# Mutations in a nanobody designed against a phage protein from Lactococcus lactis

Target sequence: MKISEIEEIIKEIKKMESRNEDVKECLEECIDCLDNSQSIYNKKVFISVNRVNCYVSTEGLKDFLVSEYKAQIDEISKLKETIGATE

Starting nanobody, numbered sequentially along the chain: QVQLVESGGGLVQSGDSLRLSCTASGRTSGIPFMGWYRQAPGKRRELVADILRRNVLYYADSVKGRFTISRDNTKDTVYLQMNSLKPEDTAVYYCNAIDENEQRQYWGKGTQVTVSS

Predicted starting complex, target first:
Amino acid sequence: MKISEIEEIIKEIKKMESRNEDVKECLEECIDCLDNSQSIYNKKVFISVNRVNCYVSTEGLKDFLVSEYKAQIDEISKLKETIGATE
Amino acid sequence: QVQLVESGGGLVQSGDSLRLSCTASGRTSGIPFMGWYRQAPGKRRELVADILRRNVLYYADSVKGRFTISRDNTKDTVYLQMNSLKPEDTAVYYCNAIDENEQRQYWGKGTQVTVSS
């Protein structure tokens, strides 16, 4: 594997890690909302996909974000293995 | 590096209880997120329970009301109390931990739980 190929893989890993930090931040906001259960606004989250809007439960979004966060860690780990950057 | 060691598995009868333990060792700072998975023969590994920051919990529907996850941070240990066990709970149970700072997952080697009818 050429050094330039390794460098490109490292750049992709860093992009994926940065995106997954955003997932973690959303998850932390959901946890904060669930910790403050006295507000009805904390039980639902508004989402927009293109021009379609809906509300989803904060608890459900929390479960999804945990699943997504773990899945991205697995993908990052696989990519690290291709350049020998595993523990 | 983090190593996870499970214990507490065994052979029990339907209706019995077991308590699983998972102790983390090594560099354990930044691991507020731990959980349990299980894998039955011929099936995919499935999430059983998670414990997150501020002890926010998750349970699979199949175990709600019967299983309880808890944590003792002074011992870097997570517990899974399994009550009212059913033959369907038979599986290898794996401890999982997530290092959020390095975005890494760690797995234990698993402990067998067998529930006879």

All structures and changes in binding described here were computed from modelled interfaces, and none was measured.

## D50I

The mutation D50I, in CDR2, was predicted to weaken binding severely. The aspartate had formed a salt bridge with the target's K70, and with isoleucine in its place the model could not position the nanobody reliably. A hydrocarbon side chain cannot balance the charge of a lysine, so the ion pair probably served as an anchor. The starting design remained the baseline.

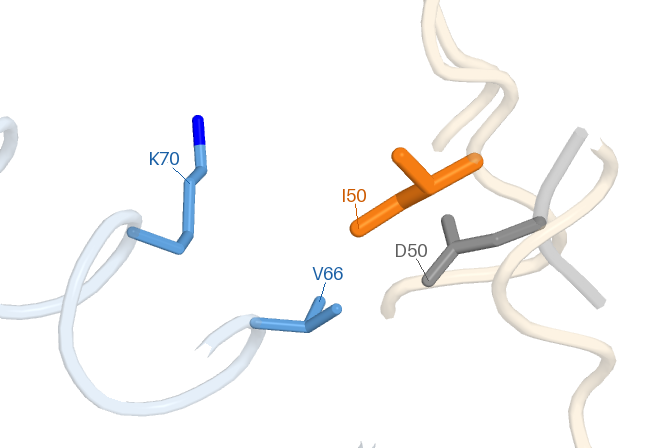
D50I beside target residues V66 and K70, with the old side chain in gray, the new one in orange and the target's residues in blue. In every panel, a dashed line is a polar contact in that particular model; the discussion ignores those that don't recur across predictions.

## L57I and Y58R

With L57I and Y58R in CDR2, predicted affinity was essentially unchanged. L57 had hydrogen-bonded through its backbone to the target's K62, which I57 only grazed. Y58 had rested against the target's D63; arginine kept that contact, reached V66, and hydrogen-bonded to S67 and the D63 backbone, but brought its positive charge close to K70. These gains and losses may have cancelled, and neither mutation was kept.

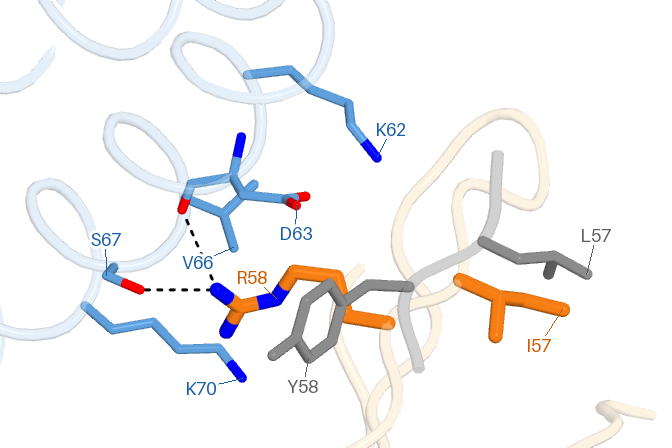
L57I and Y58R with target residues K62, D63, V66, S67 and K70.

## Q103Y and R104Y

The CDR3 variant carrying Q103Y and R104Y was less likely to bind, by the model. Q103 had hydrogen-bonded to the target's N20 and the backbone of E17, while R104 had formed a salt bridge with E87. No dependable binding arrangement emerged for the tyrosines. Adjacent aromatic rings may have been hard to accommodate, although neither could be blamed individually. The baseline stood.

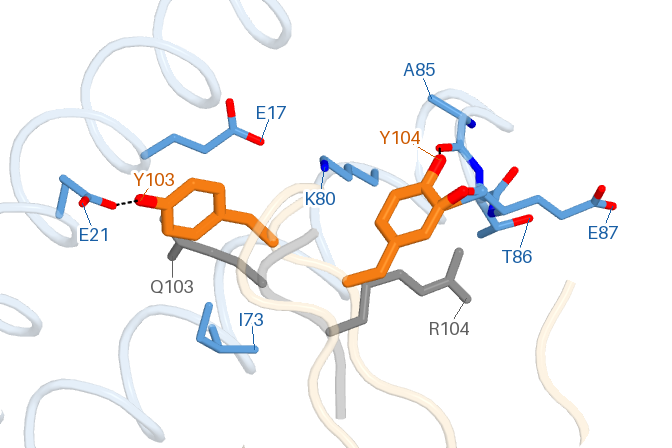
Q103Y and R104Y near target residues E17, E21, I73, K80 and E87.

## P32F and F33I

Together, P32F and F33I in CDR1 were predicted to strengthen binding. P32 had made no consistent contact, whereas phenylalanine lay against the target's K24, L27, E28 and Y69. Its broad ring suited a surface formed by leucine, tyrosine and the hydrocarbon stems of charged residues. At position 33, isoleucine retained the former ring's contact with the target's K70 but not with V66.

In CDR3, I98 now touched the target's Y69, while E100 left that residue and formed a salt bridge with K24. The new packing at position 32 was a plausible source of the gain, but it was not tested alone. Both mutations entered the baseline.

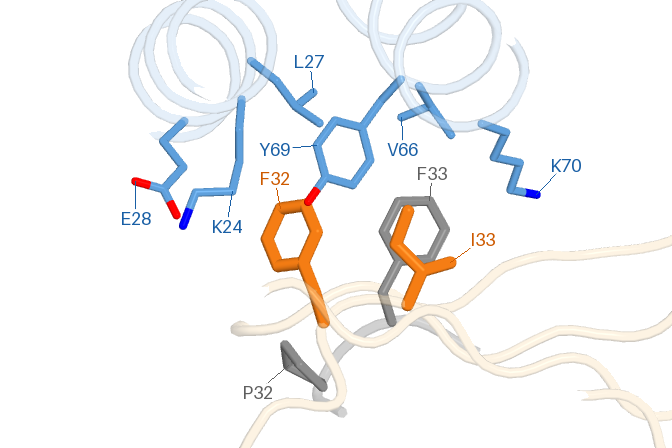
P32F and F33I with target residues K24, L27, E28, V66, Y69 and K70.

## L52I and V56M

Introducing L52I and V56M into CDR2 made no appreciable difference to predicted affinity. L52 had only brushed the target's L27, I31 and V66, and isoleucine settled against V66. Methionine preserved the contacts of V56 with the target's I31 and K62 and extended to L34. Meanwhile, the nanobody's R54 lost its salt bridge to the target's D32, perhaps offsetting the added packing. The variant was set aside.

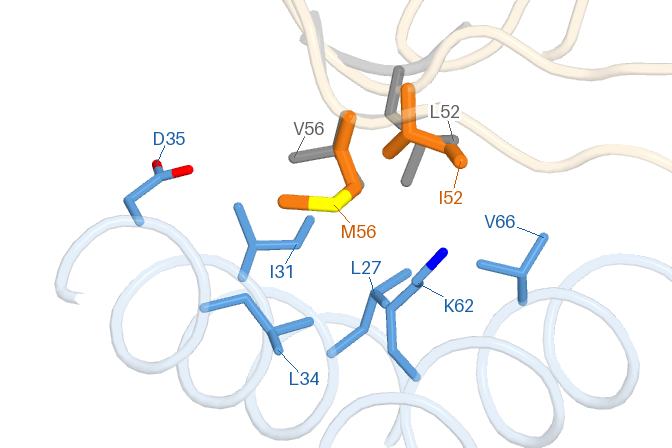
L52I and V56M among target residues L27, I31, L34, D35, K62 and V66.

## F32L and L52V

Predicted affinity fell when F32L in CDR1 was combined with L52V in CDR2. Leucine at position 32 still touched the target's K24 and Y69 but no longer reached L27 or E28. V52 packed against the target's I31, which L52 had only skimmed, yet V56 lost its contact there and R54 lost its salt bridge to the target's D32. The result was consistent with a need for the larger ring at position 32, though the CDR2 changes could also have contributed. The baseline kept F32 and L52.

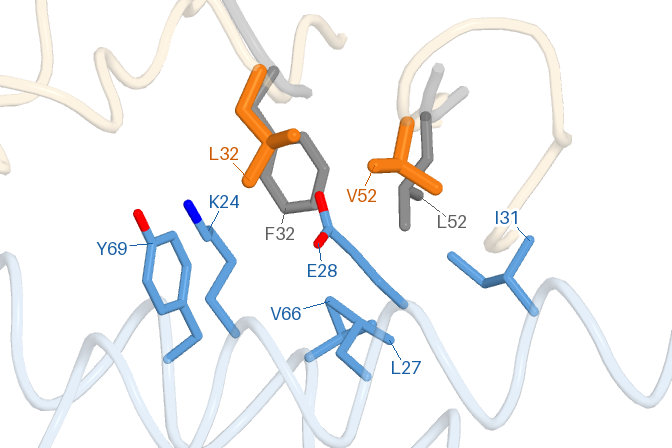
F32L and L52V with target residues K24, L27, E28, I31, V66 and Y69.

## I33L and L57V

By the model, a variant with I33L in CDR1 and L57V in CDR2 was about as likely to bind as the baseline. Leucine lay against the target's K70 as isoleucine had, and V57 preserved the backbone hydrogen bond to K62. Such conservative exchanges were presumably tolerated because both interactions survived. Neither was adopted.

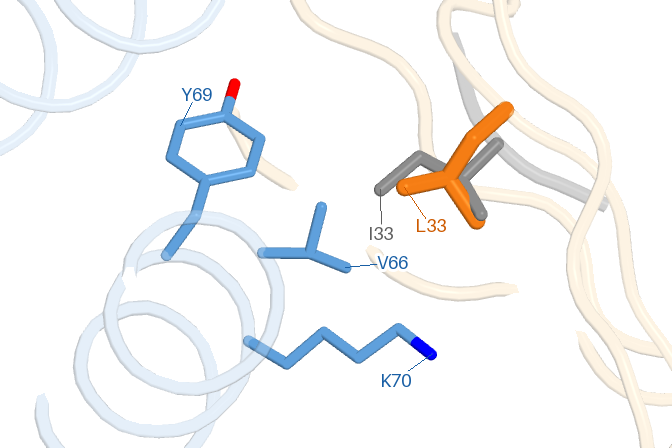
I33L beside target residues V66, Y69 and K70.

## Y58S

On its own, Y58S in CDR2 left predicted binding much as it was. The ring's packing against the target's D63 gave way to serine hydrogen bonds with K62 and D63. A small hydroxyl-bearing side chain could apparently substitute on this charged surface, and the baseline was unchanged.

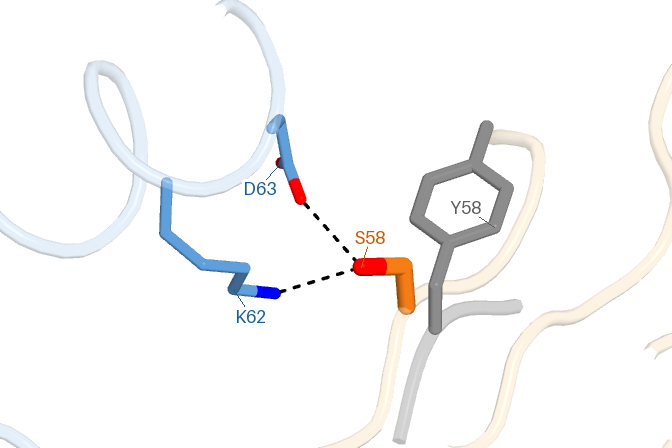
Y58S with target residues K62 and D63.

## R53H and I98L

The pairing of R53H in CDR2 with I98L in CDR3 was predicted to have little effect on binding. Histidine removed the arginine's charge from the vicinity of the target's K24, hydrogen-bonded to E28, and packed against E28 and I31. L98 extended the isoleucine's contact with the target's Y69 to include K70 and I73. However, F32 lost touch with the target's L27, and Q103 with I73, so packing seemed to be redistributed more than improved. Neither mutation was retained.

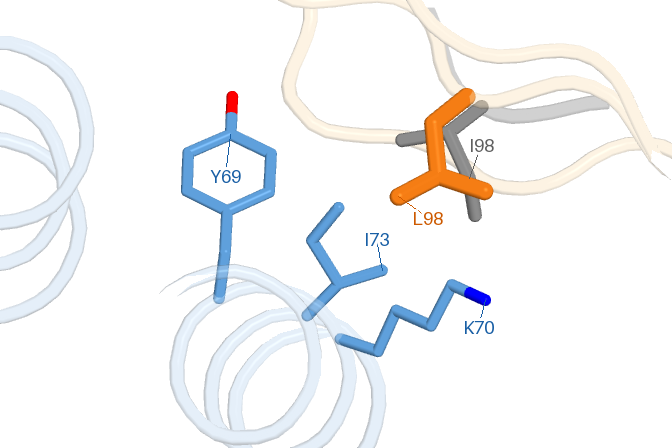
I98L beside target residues Y69, K70 and I73.

## Y58L

Predicted affinity held steady with Y58L. Like tyrosine, leucine rested on the target's D63, and it also reached V66. Along with the serine result, this suggested that the position depended little on side-chain size or polarity. Y58 stayed in the baseline.

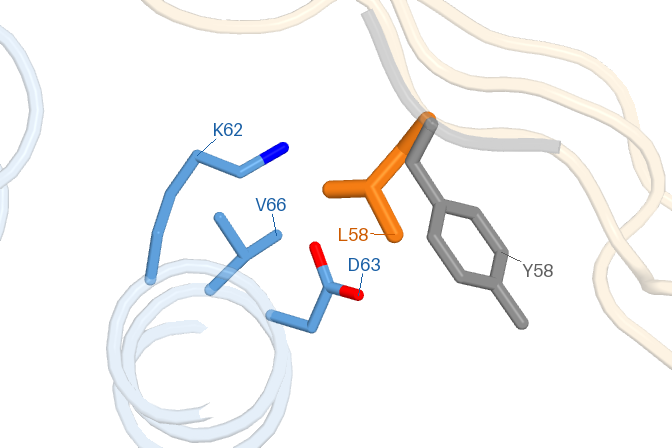
Y58L with target residues K62, D63 and V66.

## I98V

The single mutation I98V in CDR3 raised predicted affinity. Isoleucine had packed against the target's Y69, while the shorter valine met both Y69 and K70. Elsewhere, the nanobody's I33 gained contact with the target's V66, L52 with K62, and R54 with I31. Removing a methyl group may have let the loops settle more closely onto the helices. Contact with K70 alone was an incomplete explanation, since L98 had also made it. This variant became the baseline.

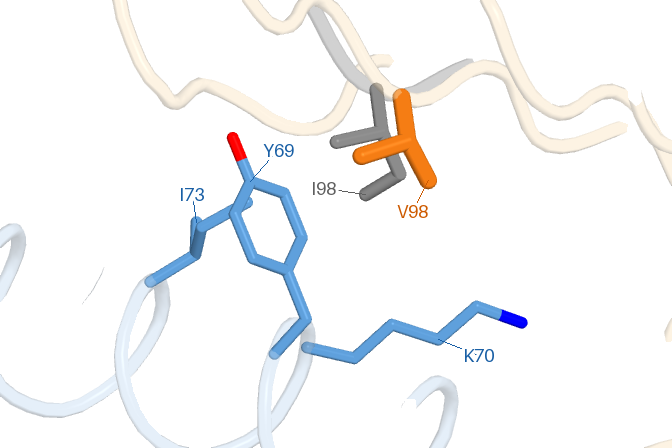
I98V beside target residues Y69, K70 and I73.

## V98M and R104V

Combining V98M and R104V in CDR3 was predicted to weaken binding. Methionine kept the valine's contact with the target's K70 but exchanged Y69 for I73. R104 had lain against the target's E87, whereas V104 made only glancing contact with I73 and K80. In addition, I33 lost the target's V66, Q103 lost Y69, and Q105 lost its hydrogen bond to the K70 backbone. The longer side chain at 98 may have disturbed the close fit, but its effect was not isolated. Both mutations were discarded.

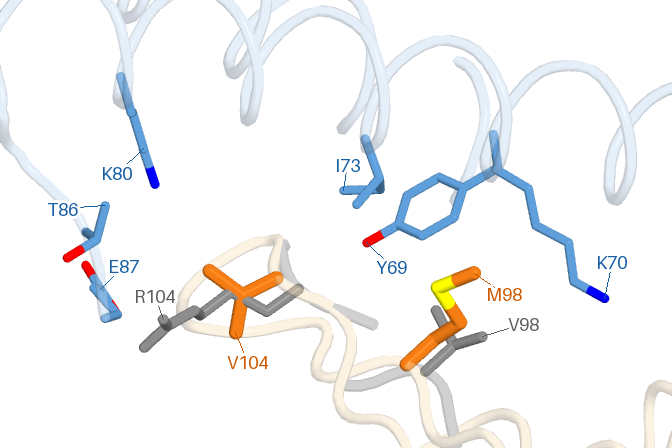
V98M and R104V with target residues Y69, K70, I73, K80, T86 and E87.

## Y58S and Q103K

With Y58S in CDR2 and Q103K in CDR3, the nanobody was less likely to bind, by the model. Serine again replaced packing on the target's D63 with hydrogen bonds to K62 and D63. K103 kept a hydrogen bond to the target's N20 and gained a salt bridge with E21 and contact with I73, but gave up the glutamine's interactions with E17 and Y69. Because Y58S had been neutral on the previous baseline, lysine was the likelier cause; an exposed ion pair often contributes little. The variant was not carried forward.

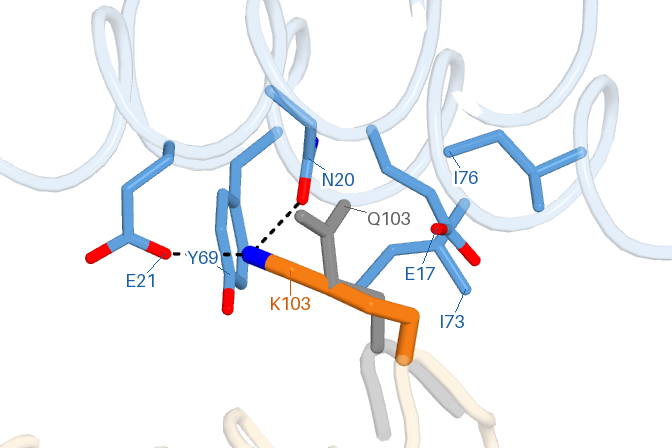
Q103K among target residues E17, N20, E21, Y69 and I73.

## L52G and Q103R

Predicted affinity was far lower with L52G in CDR2 and Q103R in CDR3. L52 had packed against the target's I31 and K62, while glycine made no lasting contact, and neighboring R53 lost its salt bridge to E28. R103 formed salt bridges with the target's E17 and E21 but lost the glutamine's hydrogen bonds and its packing on N20 and Y69. Glycine may have left a gap and loosened CDR2, and arginine may have shared the drawback suspected for lysine. Their contributions could not be separated, and the baseline stood.

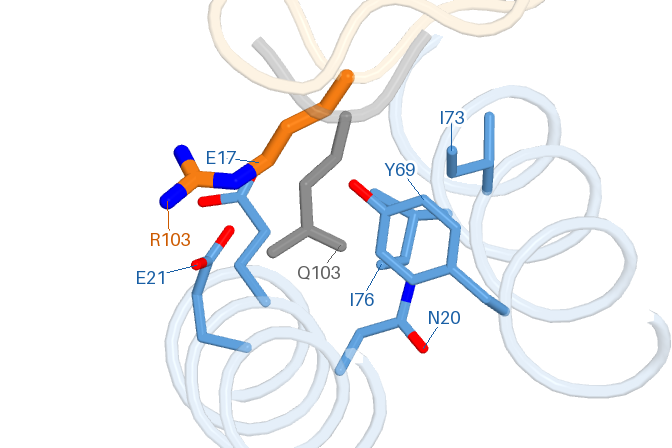
Q103R among target residues E17, N20, E21, Y69 and I73.

## Q103M

Q103M alone was predicted neither to strengthen nor to weaken binding appreciably. Methionine could not reproduce the glutamine's hydrogen bonds to the target's N20 and the E17 backbone, but it packed along E17, N20, E21 and I73. Those bonds therefore appeared replaceable by a flexible, uncharged side chain of similar size. The baseline kept Q103.

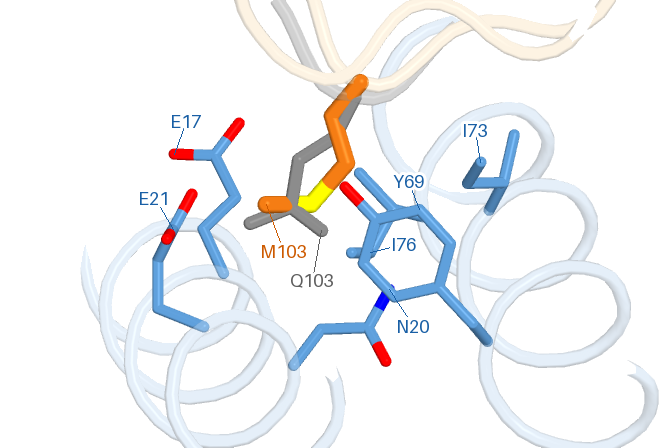
Q103M among target residues E17, N20, E21, Y69 and I73.

## R104T

R104T in CDR3 left the modelled likelihood of binding about the same. Threonine gave up the arginine's contact with the target's E87 and scarcely reached I73. The E87 contact thus seemed dispensable, which pointed to V98M as the more probable liability in the earlier variant with R104V. Threonine was not adopted.

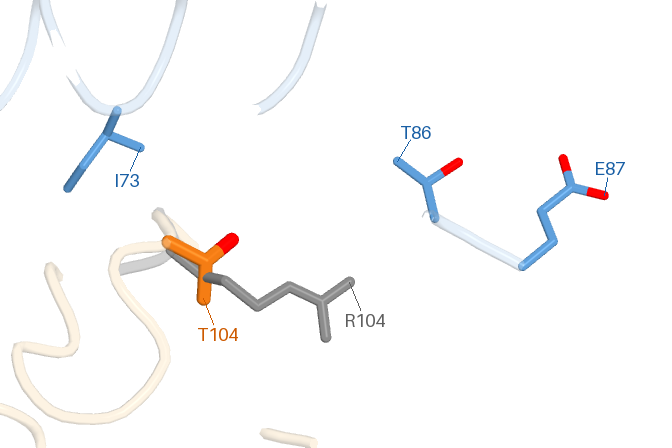
R104T near target residues I73, T86 and E87.

## The final design

The best design carried P32F, F33I and I98V. Its predicted affinity was much higher than that of the starting nanobody, although the interface was modelled with only moderate confidence.

Final sequence: QVQLVESGGGLVQSGDSLRLSCTASGRTSGIFIMGWYRQAPGKRRELVADILRRNVLYYADSVKGRFTISRDNTKDTVYLQMNSLKPEDTAVYYCNAVDENEQRQYWGKGTQVTVSS

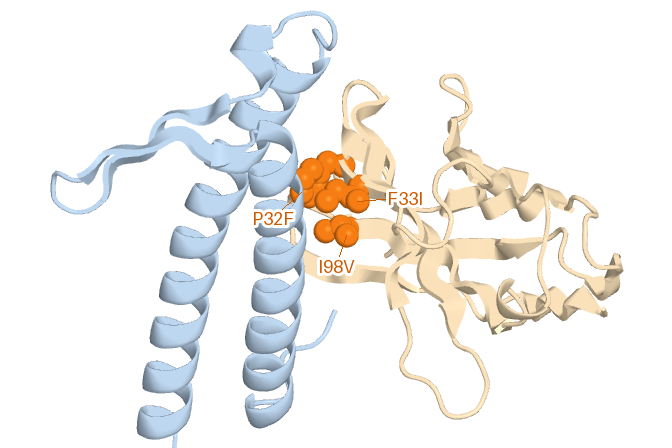
The whole final complex, with the target in pale blue, the nanobody in pale orange and the side chains that differ from the start as orange spheres.

## What the predictions favored against this target

The predictions favored a binder that combined a charge partner for the target's K70 with close hydrophobic packing along its helices. The nanobody's D50 supplied that charge, accompanied by a hydrogen bond from framework residue Y37. The preferred packing came from an aromatic ring at position 32 against the target's K24, L27 and Y69, a branched aliphatic residue at 33, and a compact valine at 98 against Y69 and K70. Leucine or isoleucine suited position 52, near the target's I31, K62 and V66.

Position 103 was best served by an uncharged, flexible side chain such as glutamine or methionine, while 57, 58 and 104 tolerated substitution without predicted gain. The final model also held salt bridges from R53, R54 and E100 to the target's E28, D32 and K24, respectively, though their individual value was not established.

The clearest change to avoid was replacing the acid at position 50 with a hydrophobic residue. With less certainty, because they were tested in pairs, the predictions also disfavored shrinking position 32 or 52, placing methionine at 98, and introducing a positive charge at 103 or tyrosines at both 103 and 104. Additional salt bridges or contacts did not by themselves raise predicted affinity; a fit that preserved neighboring interactions appeared to matter more.